# Designing a nanobody against a STAS domain-containing protein

Our target is a STAS domain-containing protein from Amycolatopsis.

Target sequence: MVPQPRSADHPLTGWPTAGGHMSLRVHSPAAGTLLVEVTGEIDLGTARRLDRVLQDRVHPELAELVIDLDRVTFFSVAGLNSLLRAQLLADSAGAHLTVDAGRSQAVRRLFTLLPTDFDSVANVRPVP

Starting nanobody, numbered sequentially along the chain: EVQLVESGGGLVQAGGSLRLSCVASGITLEDNFNAWYRQPPGNERDWVATILDEYTRYADSVKGRFTVSRDNAKNTLYLQMNSLEPEDTATYYCWDLEANIWGQGTLVTVSS

Here is the predicted structure of the unmutated complex.
């Protein structure tokens, strides 16, 4: 949910960088492969933009979807929900999803907080 | 305080049906990943079903027999269990990604 901006007093609210900076690079390194490179912060606001980009680009002829989170500096539950939605999109298209945390400690840290049996429900845990 | 409270378990004959409920408080289930798990006596907890938005997924052992659903107005997750088999005997738990906690569970016993 995107909060309404307060007129002039952002730091005193303790409000995290909601709607923080996120950039996406989307390209097809091989036929049937879509690579989405995410840089910056994945919070509630930016996660919605990631969701929309994936919805627009995932199609039935896709074989592989790769989400590269190497440069992600903030990763919240909203980001994890986006990865779960990406898994559902990939499944419906018959594509295999790979999530690569790379060097992102923000992404890896969030996954350490999940129960060990979480992996039985979803294949979104980043590759080693 | 965040709570997930499962209910609706009981004793049922094979071939019967039960509907489990999971009422959430302190969080909103809508727009979040929810799941049902079960733990058979003396065994590890197994995944049963998930729901995210309008999409549902099921473990192979329950496909066609179980249906997960959510009532956003009541902030309640449901598991409709039909054509129950003795192998479905377990304590059933709900889980919500945001809460990342488990309730105390509800026991389902299926007799032959």
């Amino acid at each position: 949910m995107v909060p309404q901006p307060r007129s002039a007093d952002h730091p005193l609210t303790g409000w995290p960088t909601a709607g923080g900076h996120m950039s996406l690079r989307v390209h097809s390194p091989a036929a049937g492969t879509l690579l989405v490179e995410v840089t910056g912060e994945i919070d509630l606001g930016t996660a919605r933009r990631l969701d929309r980009v994936l919805q627009d680009r995932v199609h039935p002829e896709l074989a592989e979807l790769v989400i590269d989170l190497d440069r992600v500096t903030f990763f919240s539950v909203a980001g994890l929900n986006s990865l779960l939605r990406a898994q559902l999109l990939a499944d419906s298209a018959g594509a295999h999803l790979t999530v690569d945390a790379g060097r992102s400690q923000a992404v890896r840290r969030l996954f350490t907080l999940l129960p060990t049996d979480f992996d039985s429900v979803a294949n979104v845990r980043p590759v080693p | 305080e965040v709570q997930l409270v499962e209910s609706g378990g009981g004793l049922v004959q094979a071939g019967g049906s039960l509907r489990l409920s999971c009422v959430a408080s302190g969080i909103t289930l809508e727009d979040n990943f929810n799941a049902w798990y079960r733990q058979p006596p003396g065994n590890e907890r197994d995944w049963v079903a998930t729901i995210l938005d309008e999409y549902t997924r099921y473990a192979d052992s329950v496909k066609g027999r179980f249906t997960v659903s959510r009532d956003n107005a009541k902030n309640t997750l449901y598991l409709q269990m039909n054509s129950l088999e003795p192998e479905d005997t377990a304590t059933y738990y709900c889980w919500d990604l945001e809460a990342n906690i488990w309730g105390q569970g509800t026991l389902v016993t299926v007799s032959s």

All the structures and outcomes here are computed predictions, and none has been measured.

## Around the target's Arg85 and Asn81

We begin in the binder's CDR2 with D53H, which replaces an aspartate that forms a salt bridge with the target's Arg85. Predicted affinity falls, and the variant has no reliable docked position. Histidine is mostly neutral, so the likely cost is the lost charge pair. We keep the starting design.

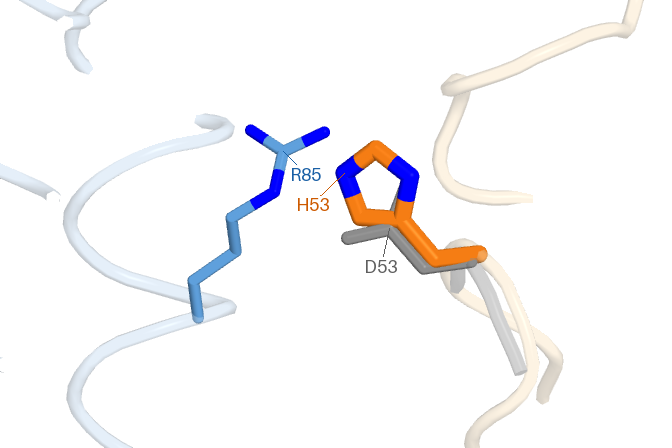
D53H beside the target's Arg85, laid onto the earlier design's pose, with the old side chain gray, the new one orange and target residues blue. Throughout, dashed lines are the polar contacts of just the one model drawn; a bond that most other predictions lack is treated as absent in the text.

Now consider F33Y, in CDR1. The phenylalanine packs against the target's Leu84 and Val121, while its backbone hydrogen-bonds to Asn81. The modelled interface improves, and this becomes the best design so far. Tyrosine keeps the Asn81 and Leu84 contacts, trades Val121 for Phe118 and hydrogen-bonds to the target's Asp119, although the binder's Thr50 loses touch with Val121. The hydroxyl probably lets the ring serve both a greasy patch and its polar rim.

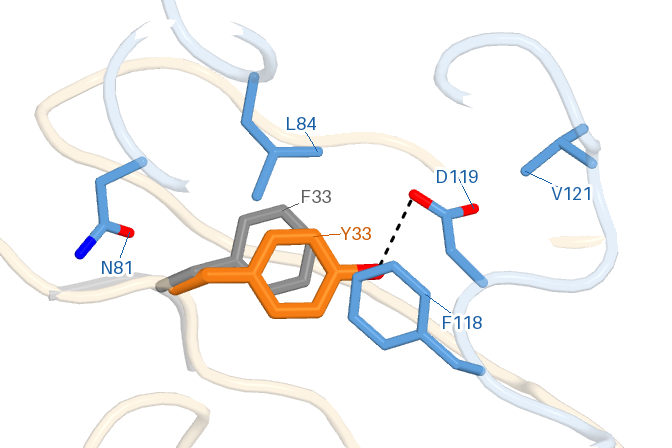
F33Y with the target's Asn81, Leu84, Phe118, Asp119 and Val121.

Nearby, D31Y replaces a residue whose backbone hydrogen-bonds to the target's Arg85. The change is predicted to impair binding severely, with no convincing complex. Tyrosine could make the same backbone bond, so that contact doesn't explain the result. Perhaps the negative charge near the arginine matters. Asp31 stays.

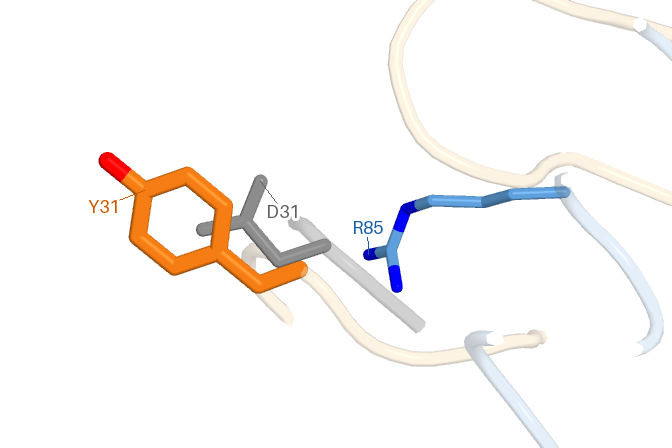
D31Y beside the target's Arg85.

## CDR2 and CDR3 along the target's helix

The next variant pairs D53W with L97P. The binder's Asp53 lies against the target's Arg85 and pairs with its charge, while Leu97, in CDR3, packs on the target's Val77 and Leu80. Predicted affinity falls sharply, and the binder finds no dependable placement. Losing either the salt bridge or the hydrophobic packing could be responsible. We keep neither change.

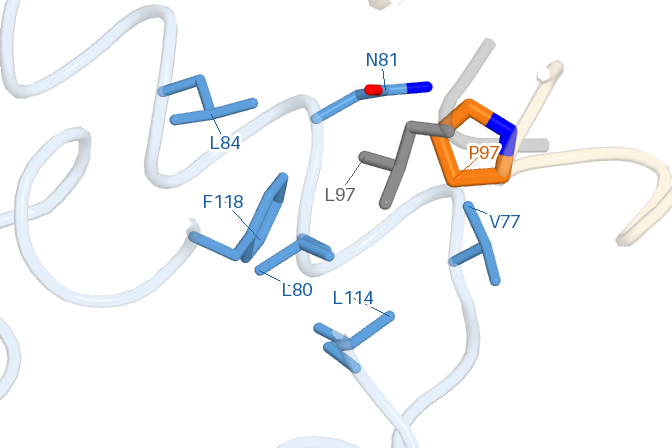
L97P with the target's Val77, Leu80, Asn81, Leu84, Leu114 and Phe118.

What about L52Y with Y55R, both in CDR2? The leucine rests on the target's Leu84 and Arg85, and the tyrosine on Leu88. The modelled interface deteriorates badly, leaving no trustworthy arrangement to inspect. A ring at 52 may crowd the helix, or an arginine at 55 may be unwelcome near Arg85, and this variant cannot tell us which. Both are dropped.

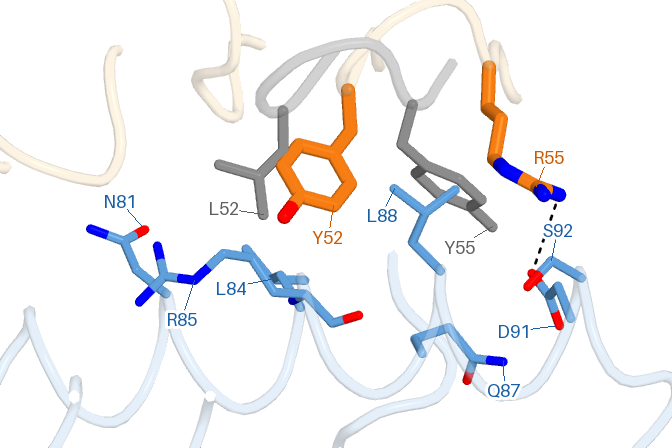
L52Y and Y55R with the target's Asn81, Leu84, Arg85, Gln87, Leu88, Asp91 and Ser92.

Here is L97P by itself, removing the leucine that covers the target's Val77 and Leu80. Predicted affinity drops steeply, again with docking unresolved. So proline needs no help from D53W to do the damage. It has less reach than leucine and constrains the backbone, which probably spoils the fit of CDR3. We retain Leu97.

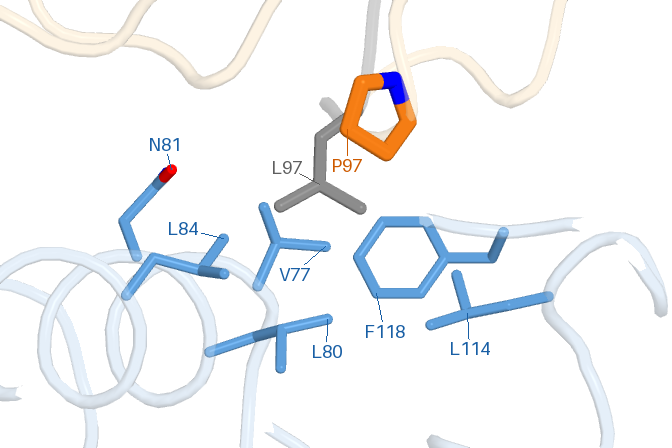
L97P, laid onto the earlier design's pose, with the target's Val77, Leu80, Asn81, Leu84, Leu114 and Phe118.

Back in CDR2, R57K replaces an arginine that only grazes the target's Gln87, Asp91, Asp119, Val121 and Asn123. This is predicted to improve binding, and we carry it forward. Lysine lays its hydrocarbon stem on the target's Leu88 and forms a salt bridge with Asp91. The charge is the same, so the benefit seems to come from placing it better.

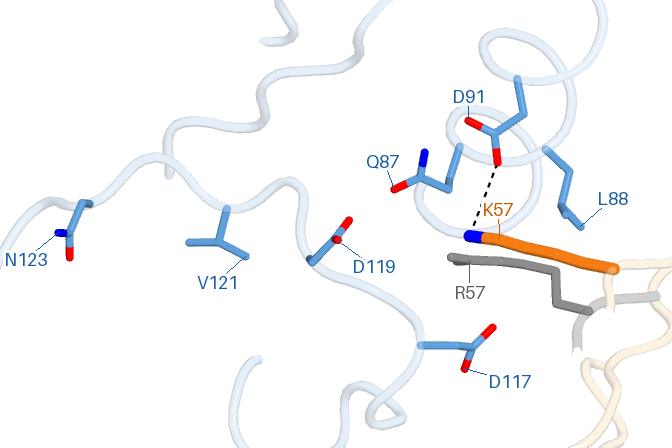
R57K with the target's Gln87, Leu88, Asp91, Asp117, Asp119, Val121 and Asn123.

## CDR1 and its neighbours

With Lys57 in place, we try the reversal Y33F. The tyrosine currently packs on the target's Leu84, Pro115 and Asp117, hydrogen-bonds to Asp117, and holds Asn81 through its backbone. Predicted affinity falls a long way. Phenylalanine keeps Asn81 and Leu84 but shifts to Phe118 and Val121, and the binder's Trp47 also meets Val121. The hydroxyl appears to matter, though its partner varies between models. Tyr33 stays.

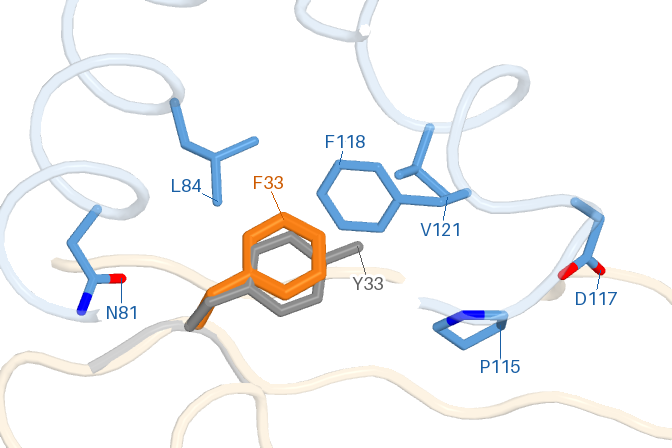
Y33F with the target's Asn81, Leu84, Pro115, Asp117, Phe118 and Val121.

Next we combine N32K in CDR1 with T50A in CDR2. The asparagine hydrogen-bonds to the target's Asn81, and the threonine to its Asp117. The pair is predicted to impair binding greatly, and no credible complex emerges. Alanine cannot make that side-chain bond, and lysine brings positive charge toward the helix carrying Arg85. Either might be the cause, and we discard both.

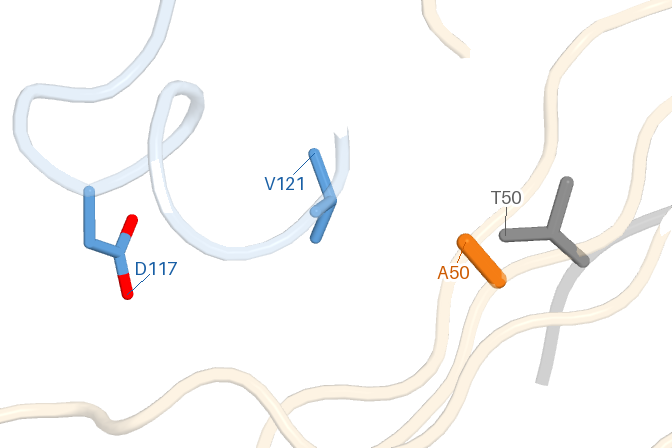
T50A with the target's Asp117 and Val121.

Now take N32W with N100I. The binder's Asn32 has that hydrogen bond to the target's Asn81, while Asn100, in CDR3, just brushes the target's Leu113. The modelled interface improves greatly, giving a new best design so far. Tryptophan spreads over the target's Val77, Ala78 and Asn81, and isoleucine joins it on Val77. Elsewhere, the binder's Asp31 gains a backbone bond to Asn81, its Trp47 packs on Val121 and its Trp95 on Leu114. Covering the hydrophobic surface around Val77 plausibly explains the gain, though the credit belongs to the pair.

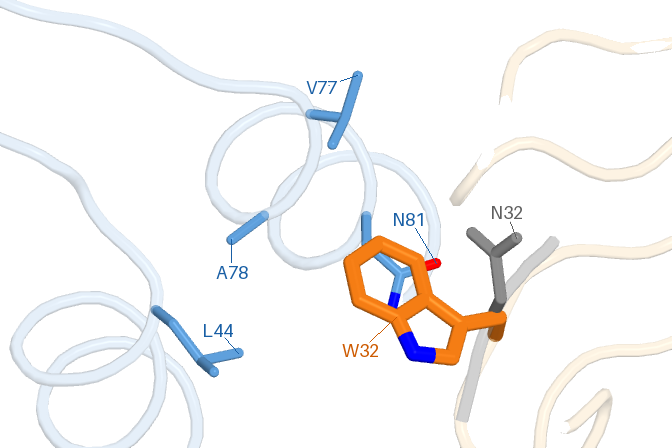
N32W with the target's Leu44, Val77, Ala78 and Asn81.

## The surface around the target's Leu88

Y55I replaces a CDR2 tyrosine that now lies across the target's Leu88, Leu89 and Ser92. Predicted affinity is essentially unchanged. Isoleucine touches only Leu88, while the binder's Tyr37 picks up the target's Phe118 and its Trp47 lets go of Val121. The ring's extra reach apparently adds little. With no gain, the best design so far stands.

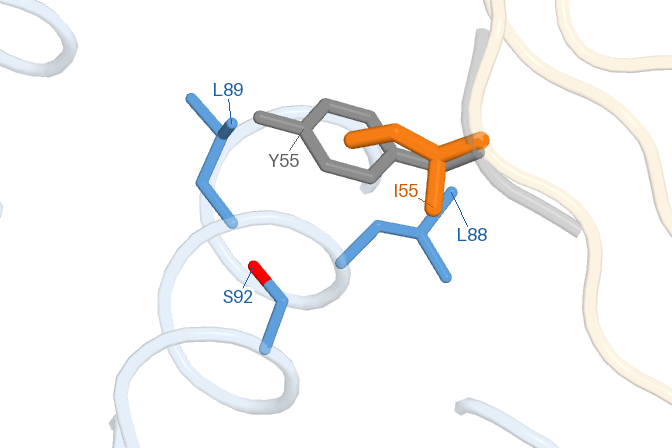
Y55I with the target's Leu88, Leu89 and Ser92.

Then we have L52V with Y55R. The leucine packs on the target's Leu84, Arg85 and Leu88, and the tyrosine on Leu88, Leu89 and Ser92. The modelled interface holds about level, so we adopt neither. Valine gives up Leu84, while arginine covers both Leu88 and Leu89 and hydrogen-bonds to Ser92. The binder's Asp53 adds packing on Arg85, but its Tyr37 leaves Asp117, and its Trp95 leaves Leu114 and Phe118. Since arginine can be accommodated at 55, suspicion for the earlier loss shifts toward L52Y, although the surrounding design has changed.

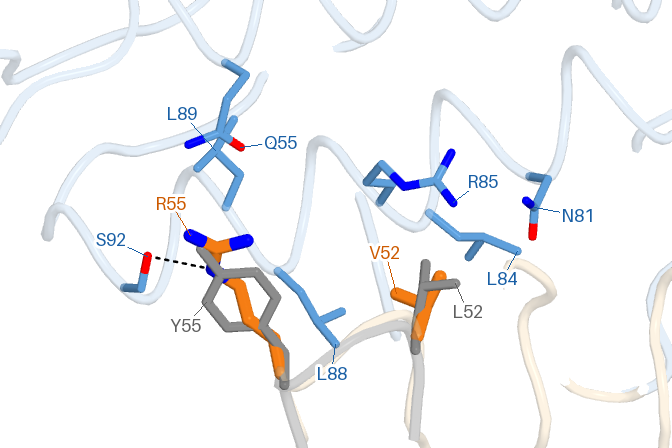
L52V and Y55R with the target's Gln55, Asn81, Leu84, Arg85, Leu88, Leu89 and Ser92.

## The CDR1 aromatics

This variant restores two starting residues, through W32N and Y33F. The tryptophan covers the target's Val77, Ala78 and Asn81, and the tyrosine packs on Leu84 and Phe118 with its backbone bonded to Asn81. Predicted affinity falls heavily. Asparagine regains its bond to Asn81, and phenylalanine swaps Phe118 for Val121. The binder also loses the links from Asp31 to Asn81, Trp95 to Leu114 and Ile100 to Val77, suggesting that these aromatics help seat their neighbours. Y33F was costly alone, so we cannot size the share of W32N. Both aromatics stay as they were.

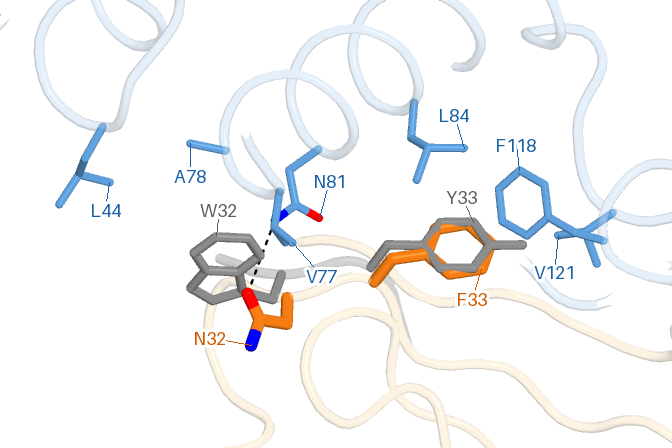
W32N and Y33F with the target's Leu44, Val77, Ala78, Asn81, Leu84, Phe118 and Val121.

## CDR2 and the helix face

D53L puts a hydrophobic side chain in place of the aspartate paired with the target's Arg85. It is predicted to impair binding. Leucine does pack on Arg85 and Leu88, but the salt bridge is gone and the binder's Lys57 comes off Leu88. As with histidine, the missing negative charge is the likely problem, so we keep Asp53.

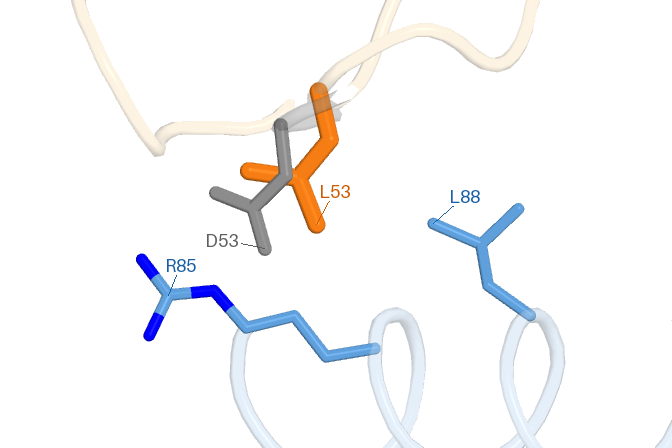
D53L with the target's Arg85 and Leu88.

Now three changes arrive together: N34T, T50M and Y55I. In CDR1, Asn34 has no consistent contact with the target. In CDR2, Thr50 skims the target's Val121, and Tyr55 covers Leu88, Leu89 and Ser92. Predicted affinity rises, and all three are carried forward. Thr34 still makes no regular contact, Met50 lightly touches Leu88, and Ile55 packs on Leu88. Y55I alone made no clear difference, which points to the other changes or to the combination, but the contacts don't explain the gain.

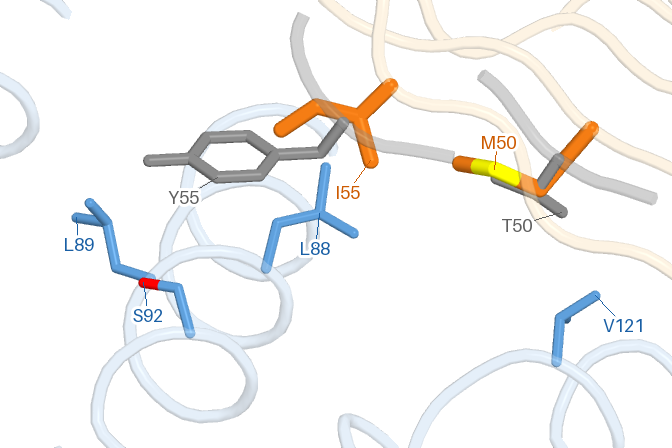
Y55I and T50M with the target's Leu88, Leu89, Ser92 and Val121.

## The hydrophobic patch from Val77 to Phe118

The next variant touches every CDR, with Y33R, K57H and L97Q. The binder's Tyr33 engages the target's Asn81, Leu84 and Phe118, its Lys57 holds Leu88 and Asp91, and its Leu97 packs on Val77, Leu80 and Asn81. The modelled interface deteriorates drastically, with no settled binding position. Polar groups now face hydrophobic surface, and the salt bridge to Asp91 is probably lost. We cannot divide the blame, and none of these is kept.

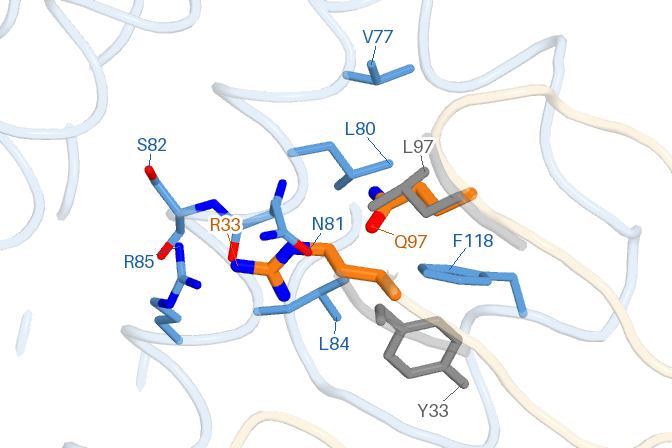
L97Q and Y33R, laid onto the earlier design's pose, with the target's Val77, Leu80, Asn81, Ser82, Leu84, Arg85 and Phe118.

Consider D53S with L97F. The aspartate packs and pairs with the target's Arg85, and the leucine fits against Val77, Leu80 and Asn81. Predicted affinity plunges, and the binder's placement is uncertain. Serine lacks the charge, and phenylalanine, though hydrophobic, may be the wrong shape. Either could contribute, and we drop both.

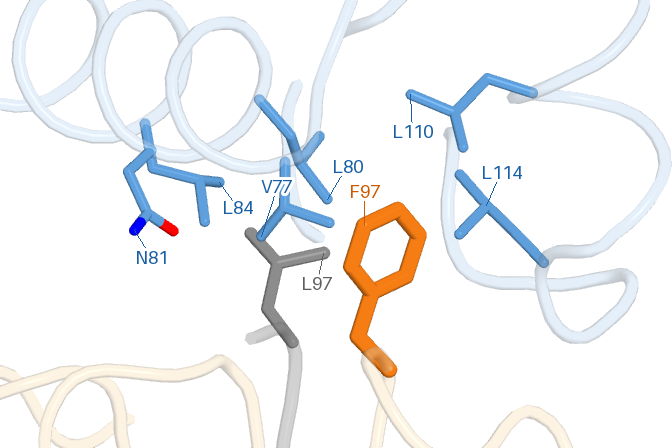
L97F with the target's Val77, Leu80, Asn81, Leu84, Leu110 and Leu114.

Y33R on its own replaces the ring that lies on the target's Leu84 and Phe118, at the position whose backbone bonds to Asn81. It is predicted to impair binding severely, with no reliable complex. This change could therefore account for the loss in the triple variant, leaving K57H and L97Q unjudged. A positive charge is probably hard to bury on this patch, and Tyr33 stays.

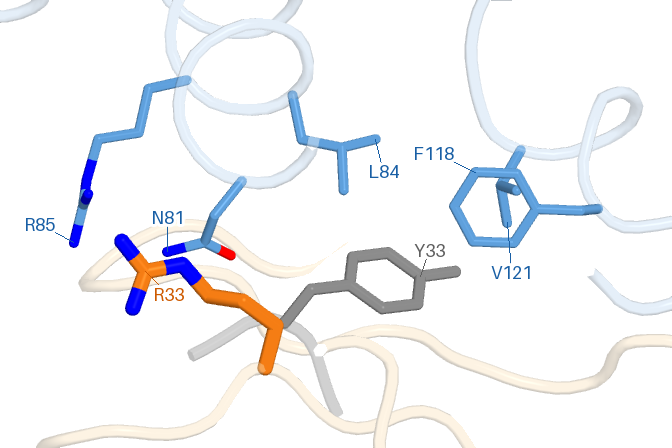
Y33R, laid onto the earlier design's pose, with the target's Asn81, Leu84, Arg85, Phe118 and Val121.

## What this target wants

The best design overall carries N32W, F33Y, N34T, T50M, Y55I, R57K and N100I. Its predicted affinity is far above that of the start, and its interface is modelled with confidence.

Final sequence: EVQLVESGGGLVQAGGSLRLSCVASGITLEDWYTAWYRQPPGNERDWVAMILDEITKYADSVKGRFTVSRDNAKNTLYLQMNSLEPEDTATYYCWDLEAIIWGQGTLVTVSS

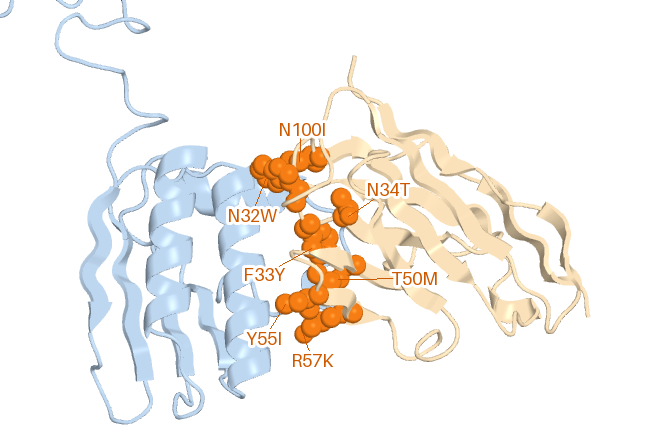
The whole final complex, with the target pale blue, the binder pale orange and the side chains that differ from the start as orange spheres.

The predictions favor a binder that covers the target's helix from Val77 to Leu88 with hydrophobic side chains. Around Val77, that means the binder's Trp32 and Ile100, supported as a pair, together with Leu97. Position 33 does best with tyrosine, its ring on the target's Leu84 and Phe118 and its backbone bonded to Asn81. Toward Leu88, an aliphatic residue suits the binder's position 52, while 55 accepts several kinds of side chain.

Along that helix, the models prefer matched charges: the binder's Asp53 for the target's Arg85, and its Lys57 for Asp91. They also favor keeping Asp31, whose backbone bonds to the target's Asn81 and Arg85. The binder's Tyr37, Trp47, Trp95 and Trp102 cover the target's stretch from Leu114 to Val121, though none was varied. Thr34 and Met50 came with a predicted gain, but their roles are unclear.

The predictions argue against removing the negative charge at 53, and against tyrosine at 31, phenylalanine or arginine at 33, and proline at 97. With less certainty, they also discourage a bulky ring at 52.